The surface this nanobody covers on its target, a SnoaL-like domain-containing protein, is made mostly of strands and loops. Aromatic and aliphatic side chains lie there among charged ones.

Target sequence: MLDRAGYERYLAAFNARDYDGVADFYVDPPRMEFFGIVITTREELKAFYAWLHSCVKETVSIHNFAASDTATAVDAIVRIEALRDLTRDELDAKGATGFFPIRAGEVQEIRQFIFYTTRAGQIEKVECALPPPLAA

Starting nanobody: DVQLVESGGGVVQPGGSLRLSCVASGYDSTIIMMGWYRQAPGKEREKVAHINYAGSPDYADSAKGRFTISRDESKNTVYLQMNSLRPEDTAAYYCRAGFYMKGDEYWGQGTLVTVSS

All structures and binding effects described here come from computation, not experiment. Residues are numbered sequentially along each chain, not by an antibody scheme. Mutations are always in the binder, and each round builds on and is compared with the current lead, the best design so far.

## Round 1: CDR2 and CDR3

N52S+Y100E gives much lower predicted affinity, and no reliable pose. In the starting binder, N52 only grazes the target, while Y100 rests against target F35 and L130. A carboxylate would suit that hydrophobic patch poorly, though its effect cannot be separated from the serine's.

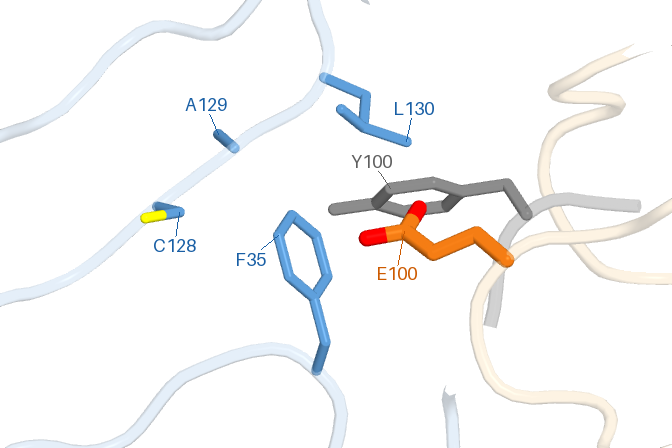
Y100E beside target F35 and L130, with the old side chain gray, the new one orange and target residues blue, as in all close-ups. Each close-up shows one of several predicted models, with close polar atoms joined by dashes; a bond that most other predictions lack is treated as absent in the text.

## Round 2: Position 100

With Y100F, predicted affinity is lower. Phenylalanine keeps the packing on target F35 and L130, although binder M33 loses contact with target Q108. The tyrosine hydroxyl seems to help, but the contacts do not show how.

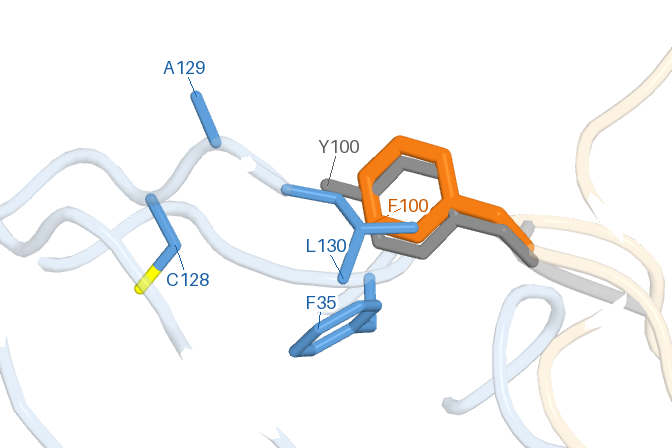
Y100F with target F35 and L130.

## Round 3: Arginines in CDR2

Predicted affinity is far lower for H50R+S56R, which has no dependable pose. Binder H50 had packed on target E106 and hydrogen-bonded to the backbone of V107, while binder S56 lay at the edge of target E109. Nearby acids evidently do not guarantee a place for arginines, whose length may be hard to accommodate.

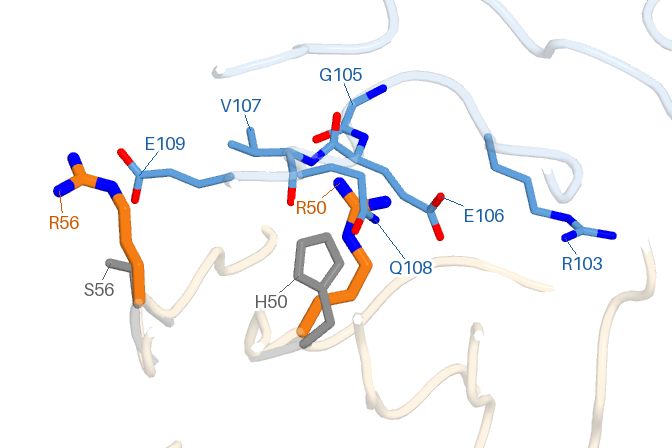
H50R+S56R laid onto the earlier design's pose, with target E106, V107 and E109.

## Round 4: Across the three CDRs

T30I+H50Y+D58N+G103A has higher predicted affinity and becomes the current lead. Binder I30 still packs on target L130, and binder Y50 keeps the histidine's contacts with target E106 and V107. Binder A103 retains the backbone hydrogen bonds to target R88 and T97, adds packing on T97, and its neighbor K102 gains a backbone bond to target F100.

There are losses too: binder positions 58, 33 and 47 let go of target V107, Q108 and G105, respectively. Closer seating of CDR3 may contribute to the gain, but no single mutation can be credited.

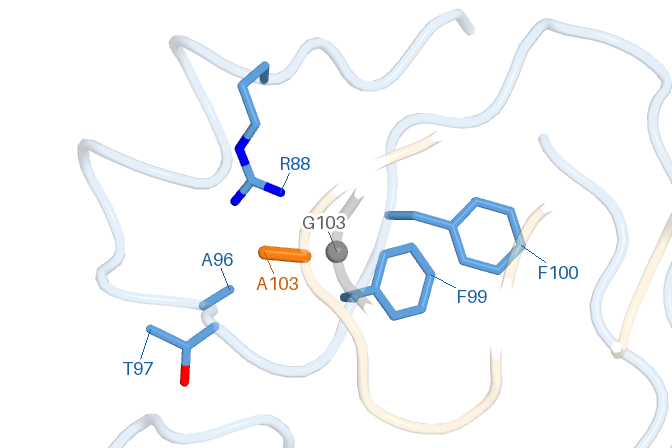
G103A with target R88, T97 and F100.

## Round 5: Position 54

A54L raises predicted affinity and is carried forward. Alanine only brushed target E109 and P133, whereas leucine packs against I77 and E109. Binder N52 also gains a hydrogen bond to target E109. The larger aliphatic side chain probably fills space that alanine left open, helping CDR2 settle against the strand.

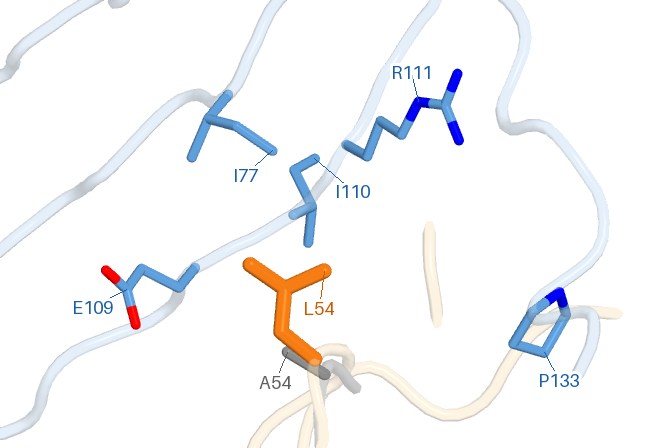
A54L with target I77, E109 and P133.

## Round 6: Adjacent CDR3 residues

For Y100F+M101P, predicted affinity is much lower, and the pose is uncertain. In the current lead, binder Y100 contacts target L130 and binder M101 contacts target F35 and G98. Y100F was already unfavorable alone. Proline may add to the cost by removing methionine's reach and constraining the backbone.

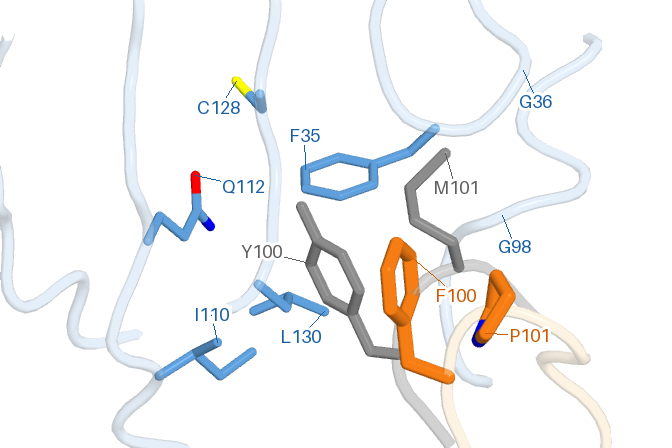
Y100F+M101P with target F35, G98 and L130.

## Round 7: CDR1

I30Y+M33L brings higher predicted affinity, and both mutations join the current lead. Binder Y30 reaches target P133 as well as L130, and binder L33 touches target E106 as well as F100. Elsewhere, binder Y37 packs on target R103, while binder S56 and the backbone of L54 gain hydrogen bonds to target E109. Broader packing by CDR1 plausibly steadies the whole interface, though the share of each mutation is unknown.

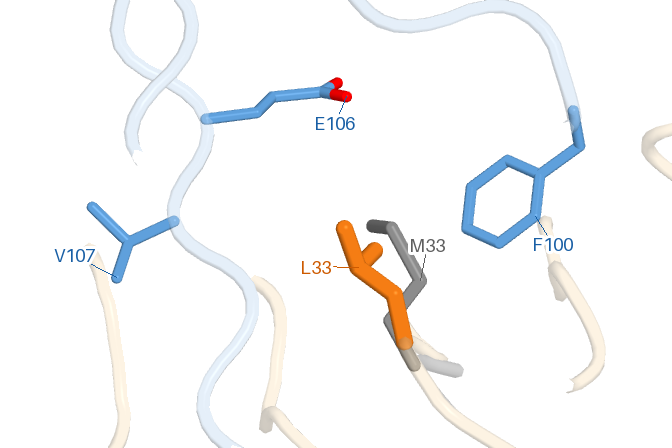
M33L with target F100 and E106.

## Round 8: CDR2 tyrosines

Y50N+Y53F lowers predicted affinity. The shorter asparagine gives up the packing on target E106 and the hydrogen bond to V107. Binder F53 keeps target I110 and L130 and adds P133, but binder A103 loses its hold on target T97. New contacts from binder K47 and Y100 do not make up the difference. The local losses point toward position 50, although neither mutation is tested alone.

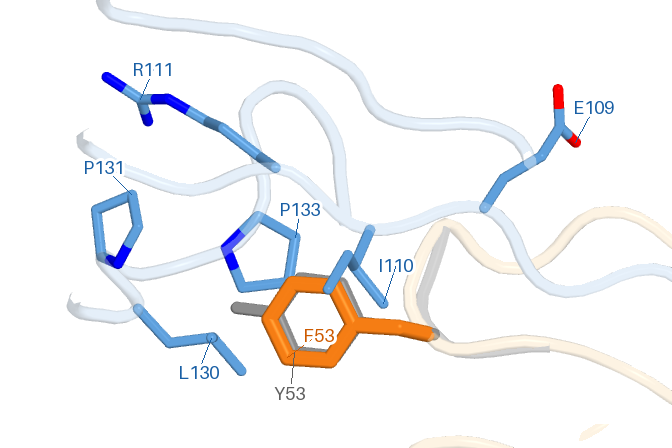
Y53F with target I110, L130 and P133.

## Round 9: Positions 33 and 105

Predicted affinity is much lower with L33V+E105R, and no convincing pose emerges. Binder E105 had packed on target P101 and formed a salt bridge with R103, so arginine would put like charges together. Valine may also be too short to reach target F100 and E106 as leucine does.

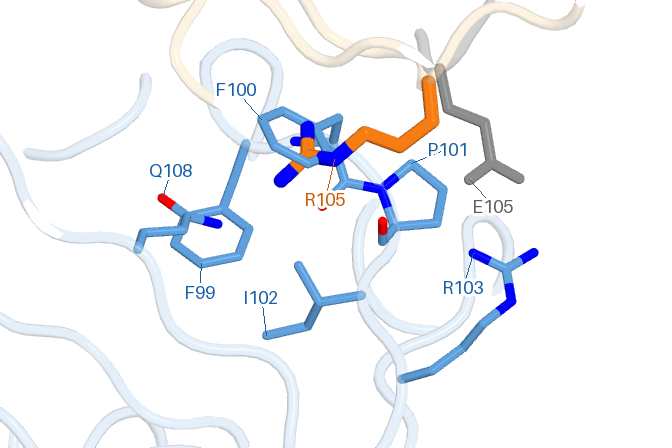
E105R laid onto the earlier design's pose, with target P101 and R103.

## Round 10: Position 105

E105Q alone leaves predicted affinity far lower, again without a trustworthy pose. Glutamine is about the size of glutamate and can hydrogen-bond, but cannot form the salt bridge to target R103. Together with round 9, this suggests that the negative charge itself matters.

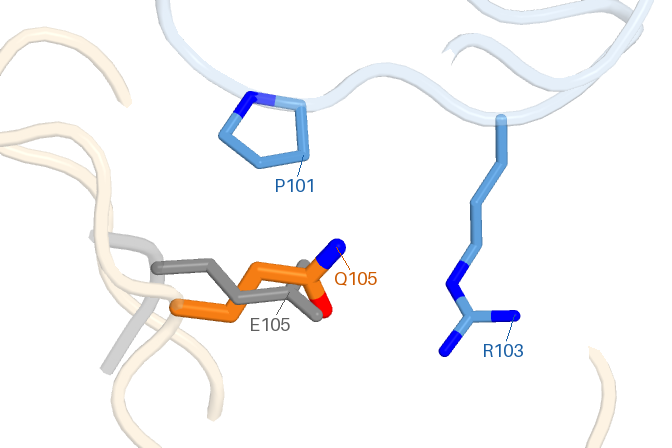
E105Q with target P101 and R103.

## Round 11: Charge at 54

L54R makes predicted affinity much lower. Arginine still packs on target I77 and E109 and even forms a salt bridge with E109. However, the hydrogen bonds to E109 from binder N52, S56 and the backbone at 54 all disappear. That network seems to be worth more than the new charge pair and the extra packing by binder Y30 and Y100.

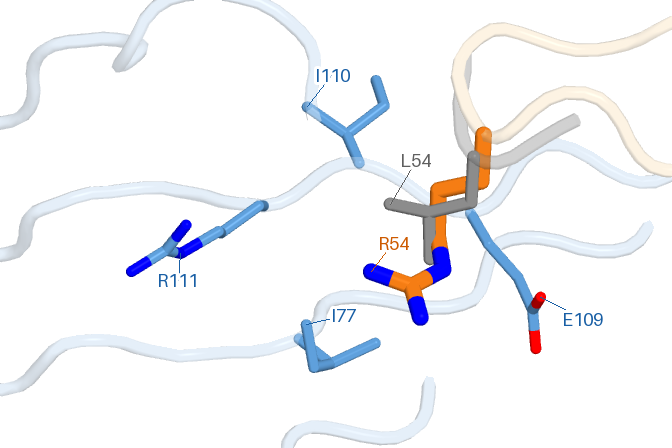
L54R with target I77 and E109.

## Round 12: Moving glycines

L33M+L54G+G98L+A103G has far lower predicted affinity and cannot be placed reliably. It undoes earlier changes at binder positions 33 and 103, removes the side chain that packed on target I77, and adds bulk at binder G98, which barely met target F100. Either lost packing or crowding could be responsible.

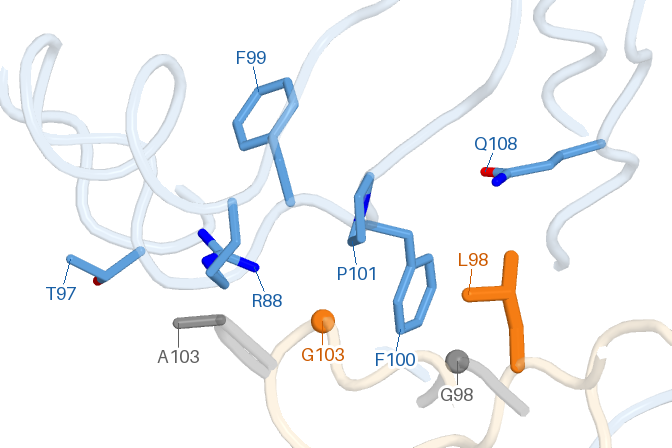
A103G and G98L with target R88, T97 and F100.

## Round 13: Changes in every CDR

With Y30G+L33P+L54M+K102R, predicted affinity is much lower and the pose is unresolved. Glycine removes the ring that lay on target L130 and P133, and proline may distort the backbone beside target F100. These overshadow the milder L54M and K102R, whose own effects remain unknown.

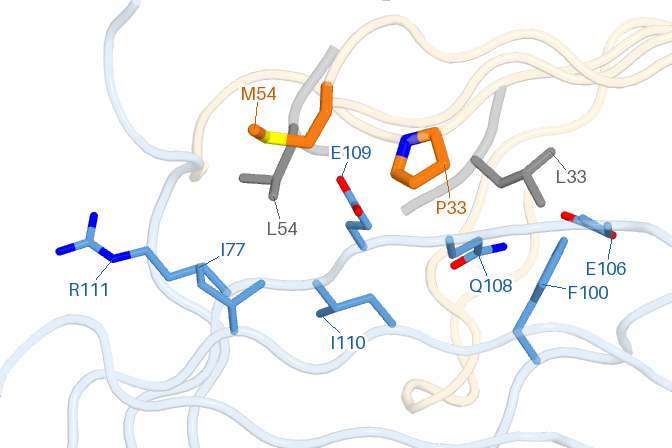
L54M and L33P with target I77, F100, E106 and E109.

## Round 14: Position 98

G98T yields far lower predicted affinity, with no well-defined pose. Binder G98 makes only glancing contact with target F100, so lost contacts do not explain this. CDR3 may need the small size or backbone freedom of glycine, which would also fit the leucine variant in round 12.

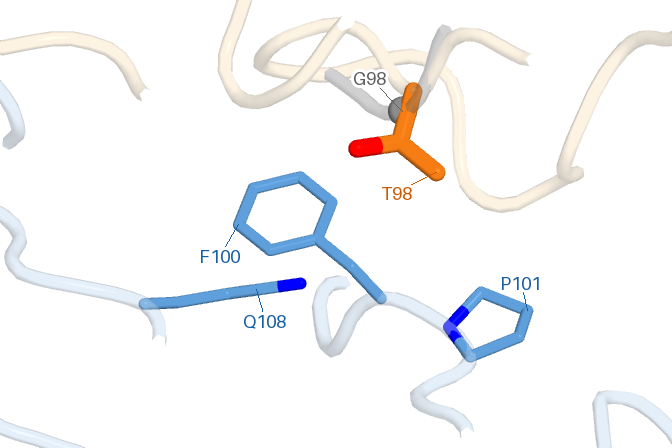
G98T with target F100, P101 and Q108.

## Round 15: Position 99

Predicted affinity is lower for F99Y. Either ring at binder position 99 scarcely reaches target F100, and the added hydroxyl finds no target partner. The contacts leave the decline unexplained.

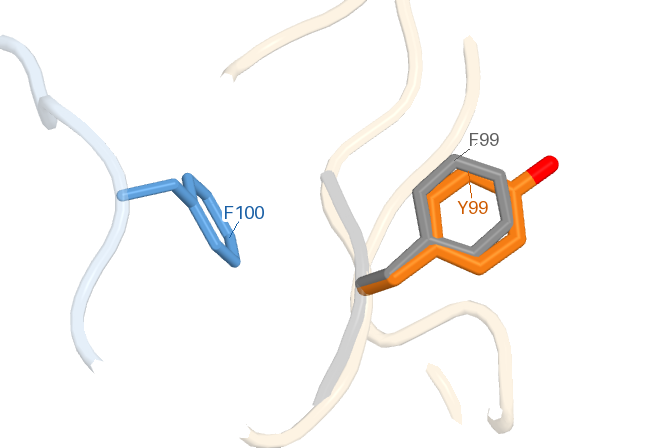
F99Y with target F100.

## Round 16: CDR2 and position 103

N52H+Y53Q+L54H+A103L results in much lower predicted affinity. CDR2 loses its hydrogen bonds to target E109 and its packing on I77, I110 and L130, with binder H54 moving to target A136. Binder L103 keeps the bond to target R88 but trades T97 for G98 and F100. Despite added contacts from binder R96 and Y100, the picture suggests a binder slipping off the strand.

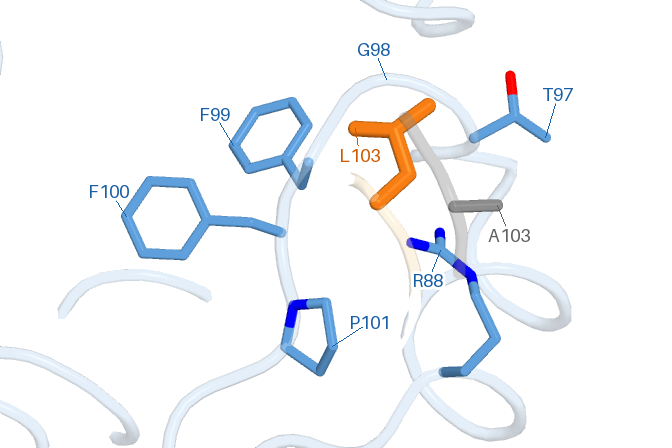
A103L with target R88, T97, G98 and F100.

## Round 17: CDR2 and position 102

N52D+L54Y+S56D+K102R also has far lower predicted affinity. Neither aspartate holds a steady target contact, plausibly because target E109 repels them. Binder Y54 shifts to target A136, and binder R102 lacks the backbone bond to target F100. Packing on target L130 and F35 thins as well, so the disruption extends beyond the mutated sites.

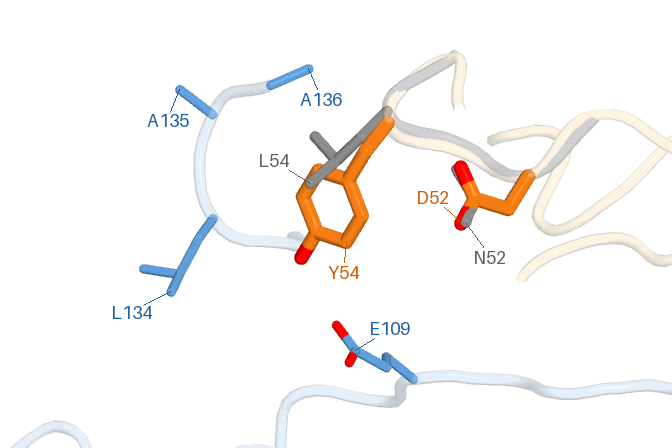
L54Y and N52D with target E109 and A136, the old binder laid onto the new pose.

## What this target wants

The best design is the lead from round 7, carrying T30Y+M33L+H50Y+A54L+D58N+G103A. Its predicted affinity is much higher than that of the starting nanobody, and its modelled interface is moderately confident.

Final nanobody: DVQLVESGGGVVQPGGSLRLSCVASGYDSYIILMGWYRQAPGKEREKVAYINYLGSPNYADSAKGRFTISRDESKNTVYLQMNSLRPEDTAAYYCRAGFYMKADEYWGQGTLVTVSS

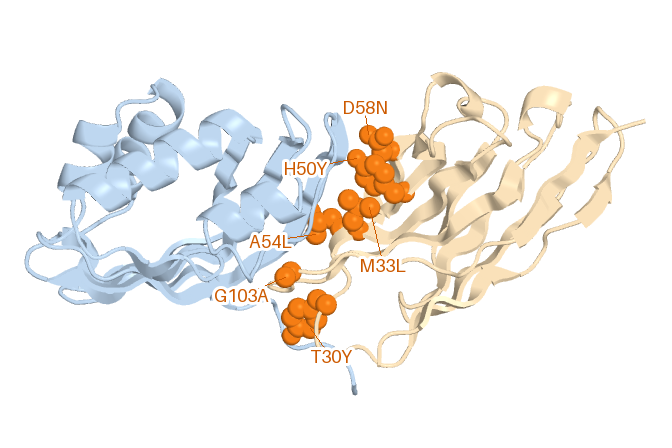
The final complex, with the target pale blue, the binder pale orange and side chains that differ from the start as orange spheres.

The predictions favor broad hydrophobic coverage. Binder Y30, Y53 and Y100 gather around target L130, I32 and L33 cover target F100, and M101 meets target F35. Binder Y50 lies on target E106 and bonds to the V107 backbone, while the small A103 sits against target T97. Most of these were varied only in combination, or not at all. The clearest individual preferences are leucine at 54, against target I77, and tyrosine over phenylalanine at 100.

Among polar contacts, the predictions favor an acid at binder 105 facing target R103, and neutral N52 and S56 hydrogen-bonding to target E109. Binder Y37 and R96 engage target E106 in the final model but are untested.

The changes to avoid, on these predictions, are removing the charge at binder 105, placing arginine at 54 or acids near target E109, and replacing G98 or adding a hydroxyl to F99 in the binder. Prolines at 33 or 101 appear only in combinations with much lower predicted affinity and deserve caution.